The target was a DUF2283 domain-containing protein from Archaea, possibly represented here by a single domain, and the binder was an 86-residue miniprotein.

Target sequence: MNKFNFDYSEYSDILHIHKDGYVTKGSAEVGDFTLDFDSNEEIVGIEIENASEFFNNLDIDKVSLNEMKGAEFVIDKRNPQCNLIFLKLQLQNSIKKIPIPMPVVA

Starting binder sequence: NKFFDGITEKNGKLILYGGKQEVKVSDIDEAVEFISKNYPDVKELIIDITQSDDFFVKRYAQKVANKLKKILPKLKEVKIITKEDQ

Computed backbone of the complex, before any changes:
Amino acid sequence: MNKFNFDYSEYSDILHIHKDGYVTKGSAEVGDFTLDFDSNEEIVGIEIENASEFFNNLDIDKVSLNEMKGAEFVIDKRNPQCNLIFLKLQLQNSIKKIPIPMPVVA
Amino acid sequence: NKFFDGITEKNGKLILYGGKQEVKVSDIDEAVEFISKNYPDVKELIIDITQSDDFFVKRYAQKVANKLKKILPKLKEVKIITKEDQ
Repeated sequence: MNKFNFDYSEYSDILHIHKDGYVTKGSAEVGDFTLDFDSNEEIVGIEIENASEFFNNLDIDKVSLNEMKGAEFVIDKRNPQCNLIFLKLQLQNSIKKIPIPMPVVA
Repeated sequence: NKFFDGITEKNGKLILYGGKQEVKVSDIDEAVEFISKNYPDVKELIIDITQSDDFFVKRYAQKVANKLKKILPKLKEVKIITKEDQ
């Protein structure tokens, strides 16, 4: 499954990105991020609260988020103490690739 | 609205009943907007999701509660009732 679904709520300022066809069984919250896990403890979704504040530091404003054409992520788990999340956002006229180090939470 | 499929007033409280459909984060906007426009003076809110099997309804119930507490001046208490409470 290489497809992702995404949804941005401009009013609530929440971005949700999910691997299509995967079922969330649990989640963990780290700050404004929520990581969704399937039954195999694989990350299948990411939700970001206050998304415009996070992305504003990367020159991605609310309008760009609301007009976004695509979103996906890849998880690098080679470090057992830290997941490295790579977001790829397909904006109207550009592509942004954002690395996010995320500590592993039990 | 996909977030909830019922609403009643009971004992001076407004009660939302969570729907059974899968919900998305954009459904939060519709629910918050509906409640804030139609019940701006609500003082106590119960979000009853005991009949919902959708994982995201519970998460989004908390987000609806948080947003409503920020924008409704008279809202003092929000309670979320889950299957765990039964």

The target's site spanned several strands and adjoining loops, with acidic side chains (Asp7, Asp36, Glu47, Glu49) alongside Ser9, Tyr11, Ile14, His16 and the stretch from Thr24 to Ser27. The starting binder met it with two helices and a loop.

All structures and binding effects described here were computed, and experiments would be needed to confirm them. Each design was compared with the parent sequence, meaning the best one up to that point.

## Design 1: positions 32 and 71

With leucine in place of Val32 and methionine in place of Ile71, the binder ranked higher and became the parent sequence. Leu32, in the first helix, kept valine's contact with target Tyr11, while Met71, in the second, rested against a tyrosine that isoleucine had only grazed. Binder Lys24 also gained contact with target Asp7. Longer nonpolar side chains may have covered the aromatic ring better, though neither edit was tested alone.

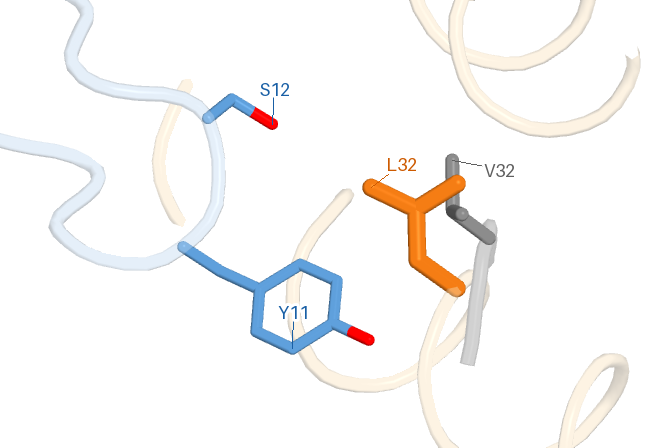
Leucine in place of Val32 near target Tyr11 and Ser12, with the old side chain gray, the new one orange and target residues blue, as in all close-ups. These views use one predicted model apiece and draw its polar contacts as dashes; the discussion ignores those that don't recur across predictions.

## Design 2: positions 60 and 71

Histidine in place of Tyr60 and leucine in place of Met71 were predicted to impair binding and were dropped. His60, in the second helix, retained the hydrogen bond to target Glu47 but lacked tyrosine's packing against it, and Leu71 scarcely reached target Tyr11. These losses, and that of binder Phe55's contact with target Lys25, perhaps outweighed gains elsewhere.

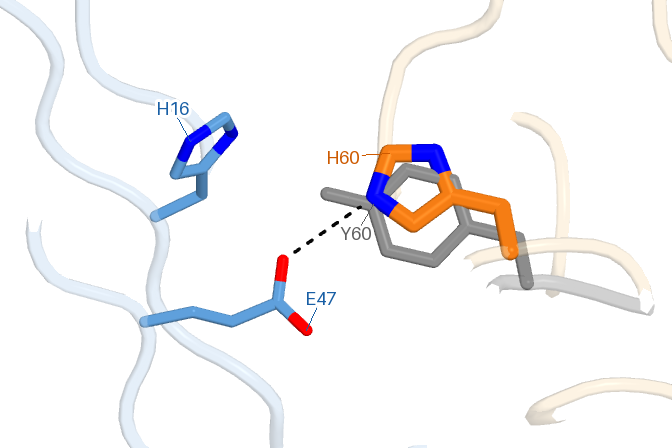
Histidine in place of Tyr60, beside target His16 and Glu47.

## Design 3: positions 24 and 28

Arginine in place of Lys24 and asparagine in place of Ile28 ranked far lower, with no reliable binding arrangement. In the parent, the loop residue Lys24 lay against target Asp7, while Ile28 only brushed target Ser9, Ser12 and Ile14. Arginine preserved the charge, so the polar asparagine might have unsettled the first helix, but the contacts could not establish this.

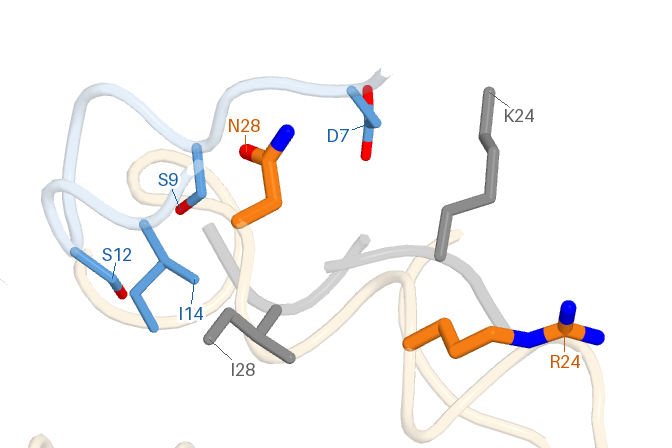
Arginine in place of Lys24 and asparagine in place of Ile28, overlaid on the parent's pose with target Asp7, Ser9, Ser12 and Ile14.

## Design 4: positions 33 and 67

Lysine in place of Glu33 and glutamate in place of Lys67 left the ranking essentially unchanged, and the parent sequence stood. Lys33 leaned on target Tyr11 as glutamate had, and Glu67 touched target Ser12, whereas the parent's Lys67 had no stable partner. Charge seemed to matter little at these helical positions, unless the two reversals offset each other.

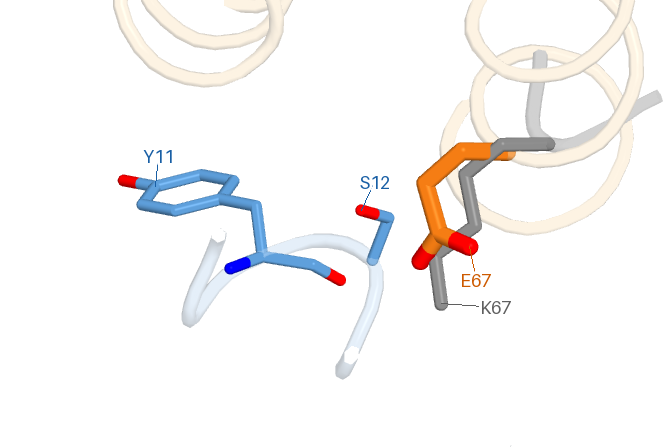
Glutamate in place of Lys67, near target Tyr11 and Ser12.

## Design 5: positions 8 and 32

A binder with isoleucine in place of Thr8 and valine in place of Leu32 was predicted to bind worse and was set aside. Position 8, in a strand, made no lasting target contact with either residue. The shorter Val32 lost touch with target Tyr11, and binder Lys24 left target Asp7. This suggested that leucine's reach was useful, although an indirect effect of Ile8 remained possible.

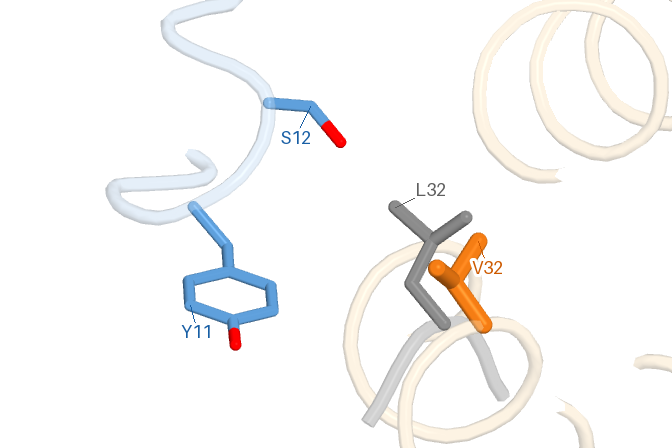
Valine in place of Leu32, near target Tyr11 and Ser12.

## Design 6: positions 25 and 26

Serine in place of Val25 and leucine in place of Ser26 ranked worse and were not kept. Both original residues, early in the first helix, had hydrogen-bonded to target Asp7 through the backbone, and Ser26 added a side-chain bond. Ser25 bonded to target Asp7 and Ser9 but offered less nonpolar surface, while Leu26 made only a backbone bond to target Ser9. Binder Asp29 lost its own bond to that serine, so the rearranged network was apparently a poor exchange.

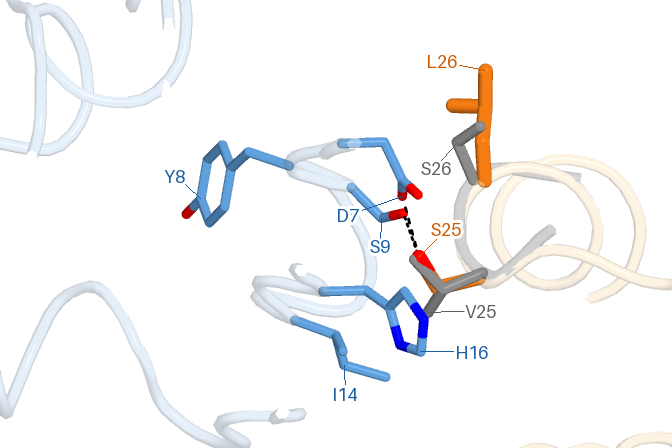
Serine in place of Val25 and leucine in place of Ser26, with target Asp7, Tyr8, Ser9, Ile14 and His16.

## Design 7: positions 21 and 63

Asparagine in place of Gln21 and histidine in place of Lys63 were predicted to improve binding, and both were carried forward. Loop position 21 had no persistent target contact before or after. In the second helix, Lys63 had formed salt bridges with target Glu47 and Glu49; His63 instead hydrogen-bonded to the former and lay against the latter, still touching target Ile14. Binder Tyr60 let go of target Glu47, and binder Lys67 gained a bond to the backbone of target Tyr11. A compact polar ring may have suited this partly acidic, partly nonpolar patch, though its contribution was not isolated.

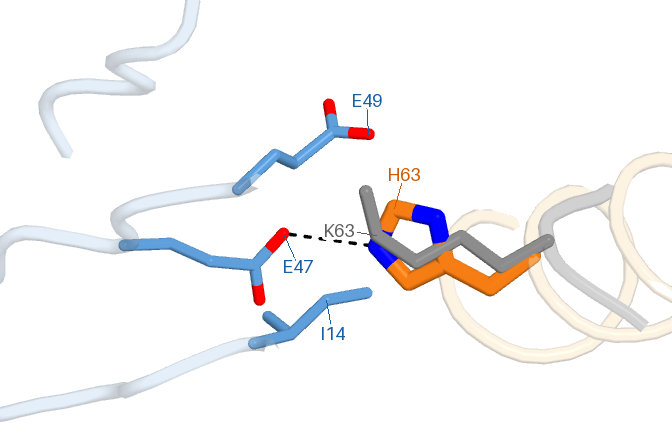
Histidine in place of Lys63, among target Ile14, Glu47 and Glu49.

## Design 8: positions 26 and 71

With alanine in place of Ser26 and tyrosine in place of Met71, the design ranked far lower and yielded no dependable model of the complex. Alanine lacked the hydroxyl that had bonded to target Asp7, and tyrosine brought a rigid ring where methionine had met target Tyr11. Either could have been responsible.

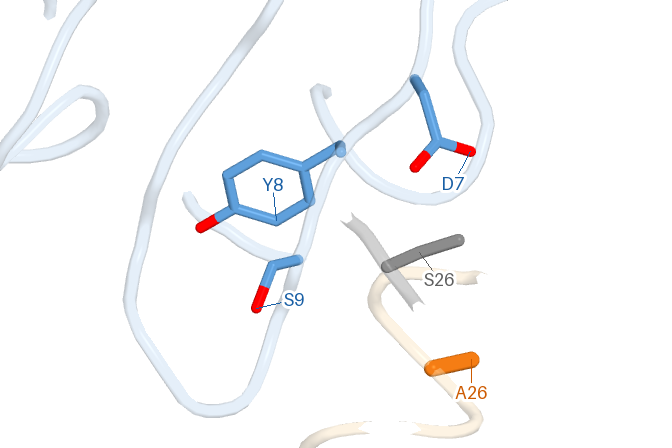
Alanine in place of Ser26, overlaid on the parent's pose with target Asp7, Tyr8 and Ser9.

## Design 9: positions 26 and 55

Glutamate in place of Ser26 and leucine in place of Phe55 ranked much worse, leaving the binder's placement uncertain. Glutamate would have set a negative charge beside target Asp7, where serine had donated a hydrogen bond. Leucine removed the flat ring that had extended from a binder loop across target Thr24, Lys25 and Gly26.

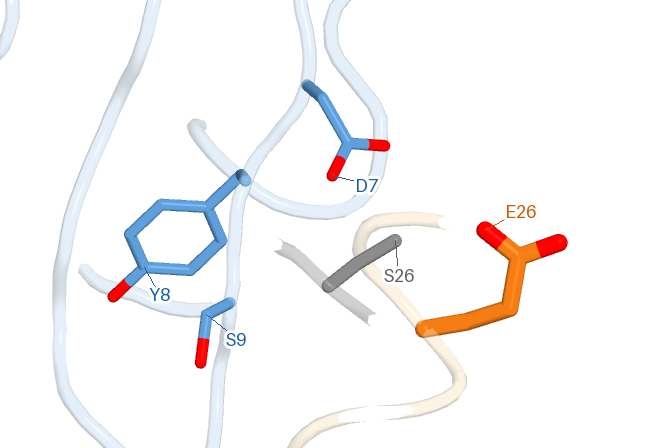
Glutamate in place of Ser26, overlaid on the parent's pose with target Asp7, Tyr8 and Ser9.

## Design 10: positions 55 and 59

Methionine in place of Phe55 and leucine in place of Arg59 were predicted to impair binding severely, and no trustworthy complex emerged. From the second helix, Arg59 had formed salt bridges with target Asp36 and Glu47 and a hydrogen bond with target Ser27. Leucine could supply none of these, and flexible methionine may have been a poor substitute for the aromatic ring.

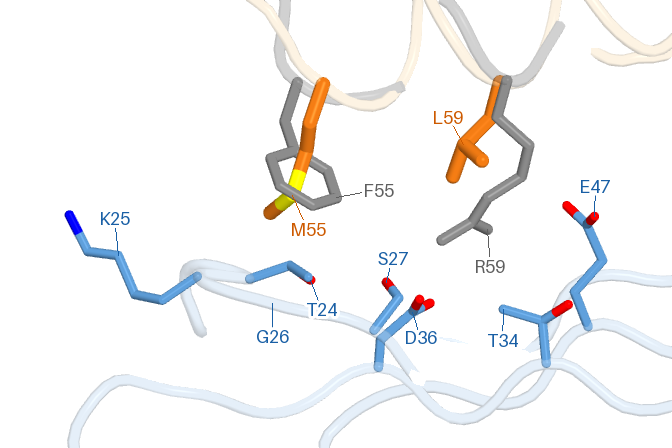
Leucine in place of Arg59 and methionine in place of Phe55, overlaid on the parent's pose with target Thr24 to Ser27, Thr34, Asp36 and Glu47.

## Design 11: positions 29 and 55

Tyrosine in place of Asp29, together with methionine in place of Phe55, ranked far lower and could not be placed reliably. Asp29, in the first helix, had hydrogen-bonded to target Ser9 and the backbone of target Glu10 and Tyr11. A small carboxylate suits such a cluster of donors, which tyrosine probably could not engage, but the loss of Phe55 might also have explained the result.

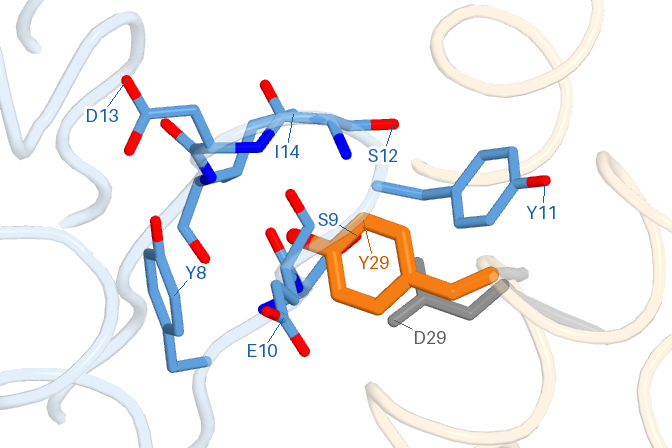
Tyrosine in place of Asp29, overlaid on the parent's pose with target Tyr8 through Ile14.

## Design 12: positions 25 and 67

The binder with tyrosine in place of Val25 and tryptophan in place of Lys67 was predicted to bind far worse. Tyr25 kept the backbone bond to target Asp7 and the contact with target Ile14, but traded valine's packing along target Asp7 to Ser9 for contact with target His16 and Glu47, including a hydrogen bond to the latter. Trp67 lay against target Tyr11 without lysine's bond to its backbone. The new contacts apparently did not make up for the close fit lost.

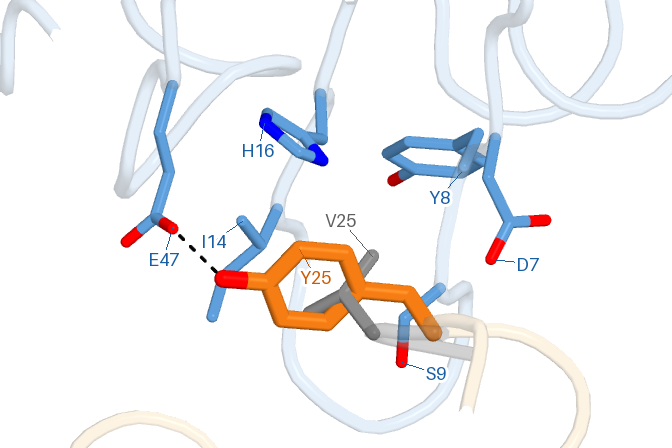
Tyrosine in place of Val25, with target Asp7, Tyr8, Ser9, Ile14, His16 and Glu47.

## Design 13: positions 28 and 33

Valine in place of Ile28 and leucine in place of Glu33 ranked lower and were discarded. Position 28 stayed at the fringe of the interface, and Leu33 maintained contact with target Tyr11. Binder Val25 and Asp29 gained hydrogen bonds, while binder Lys24 and Lys67 lost their target partners. These mixed changes did not clearly explain the decline.

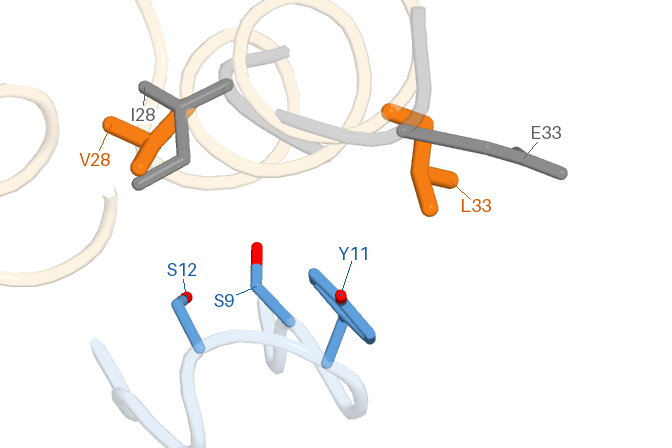
Leucine in place of Glu33 and valine in place of Ile28, near target Ser9, Tyr11 and Ser12.

## Design 14: positions 25 and 26

Serine in place of Val25 and glutamate in place of Ser26 ranked far worse, with no well-defined bound structure. Valine's nonpolar contact with target Ile14 was put at risk, and an acid would again have faced target Asp7. Ser25 had been less damaging alongside Leu26, consistent with charge repulsion here, although that comparison involved a different parent sequence.

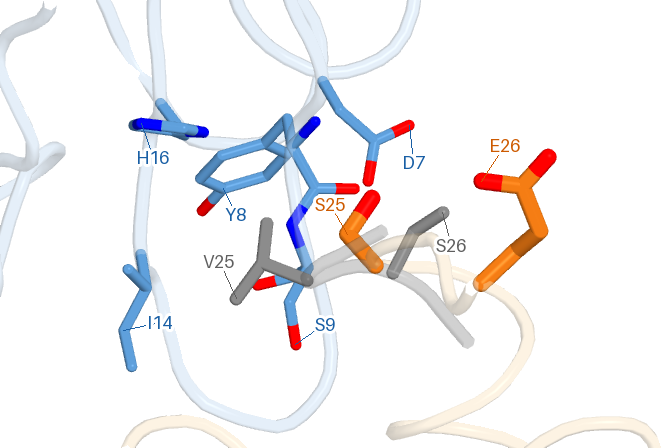
Serine in place of Val25 and glutamate in place of Ser26, overlaid on the parent's pose with target Asp7, Tyr8, Ser9, Ile14 and His16.

## Design 15: positions 32 and 67

Lysine in place of Leu32 and phenylalanine in place of Lys67 were predicted to impair binding greatly, and the binder's position was unresolved. Both original residues had engaged target Tyr11, leucine by packing and lysine by bonding to its backbone. The edits put a charge at the nonpolar contact and removed the hydrogen-bond donor, either of which may have mattered.

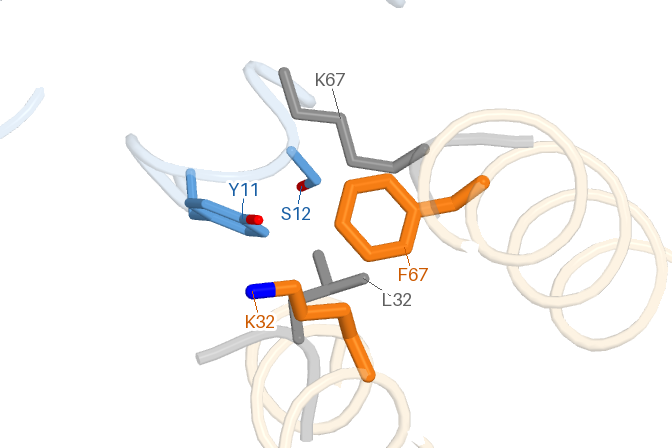
Phenylalanine in place of Lys67 and lysine in place of Leu32, overlaid on the parent's pose with target Tyr11 and Ser12.

## Design 16: positions 71 and 74

With isoleucine in place of Met71 and asparagine in place of Lys74, the design ranked higher and became the parent sequence. Restoring isoleucine gave up methionine's contact with target Tyr11, and loop position 74 had no regular target partner in either form. The contacts did not explain the gain, but they suggested that Met71's packing had been dispensable.

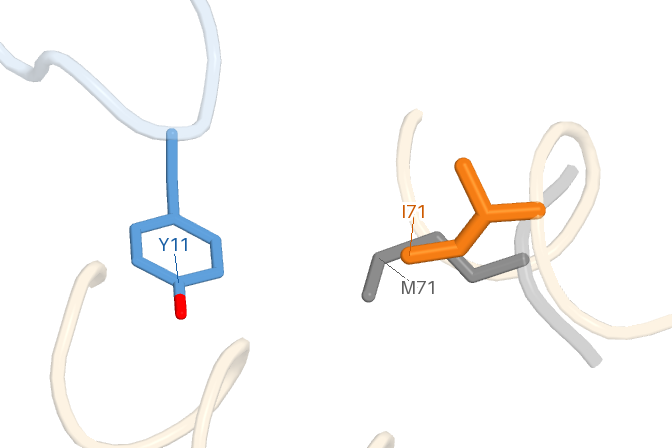
Isoleucine in place of Met71, near target Tyr11.

## Design 17: positions 55 and 59

Glutamate in place of Phe55 and aspartate in place of Arg59 ranked far lower, and the modelled interface became unreliable. Glutamate removed the ring covering target Thr24 to Gly26, while aspartate replaced a positive charge with a negative one opposite target Asp36 and Glu47. Lost packing and repulsion could both have contributed.

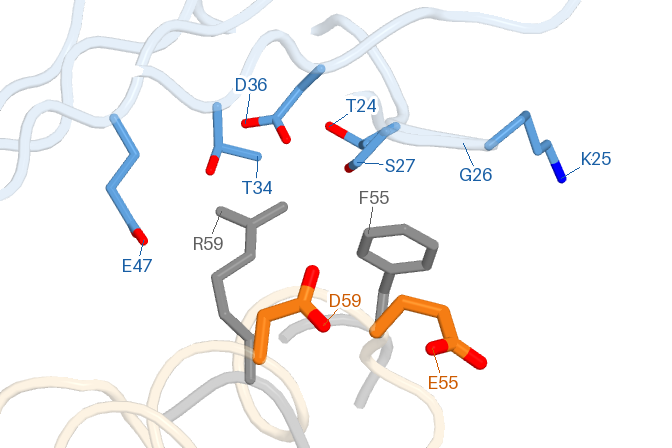
Aspartate in place of Arg59 and glutamate in place of Phe55, overlaid on the parent's pose with target Thr24 to Ser27, Thr34, Asp36 and Glu47.

## The final design and the target's preferences

Design 16 was the best overall, ranking far above the start with a confidently predicted interface. It retained Asn21, Leu32, His63 and Asn74, with position 71 back at its original isoleucine.

Final binder sequence: NKFFDGITEKNGKLILYGGKNEVKVSDIDEALEFISKNYPDVKELIIDITQSDDFFVKRYAQHVANKLKKILPNLKEVKIITKEDQ

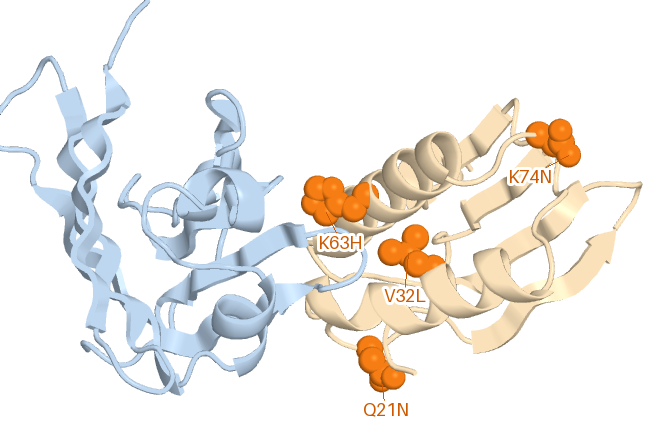
The final complex, with the target pale blue, the binder pale orange and side chains that differ from the start as orange spheres.

Because edits came in pairs, preferences at single positions remained inferences. In the binder's first helix, the predictions favored compact, nonpolar Val25 against target Ile14, the Ser26 hydroxyl at target Asp7, the Asp29 carboxylate at target Ser9 and the adjoining backbone, and nonpolar Leu32 against target Tyr11. Further along, they favored aromatic Phe55 over target Thr24 to Gly26, positive Arg59 at target Asp36 and Glu47, and the His63 ring among target Ile14, Glu47 and Glu49. Binder Phe56, which covered target His16 and Thr24, was never varied.

The predictions argued against acidic side chains at binder positions 26 and 59, bulky aromatics at 25, 29 and 67, a charge at 32, and replacing Phe55 or Ile28. Overall, they favored closely fitting side chains that complemented the target's acids and backbone, and added contacts alone did not ensure a higher rank.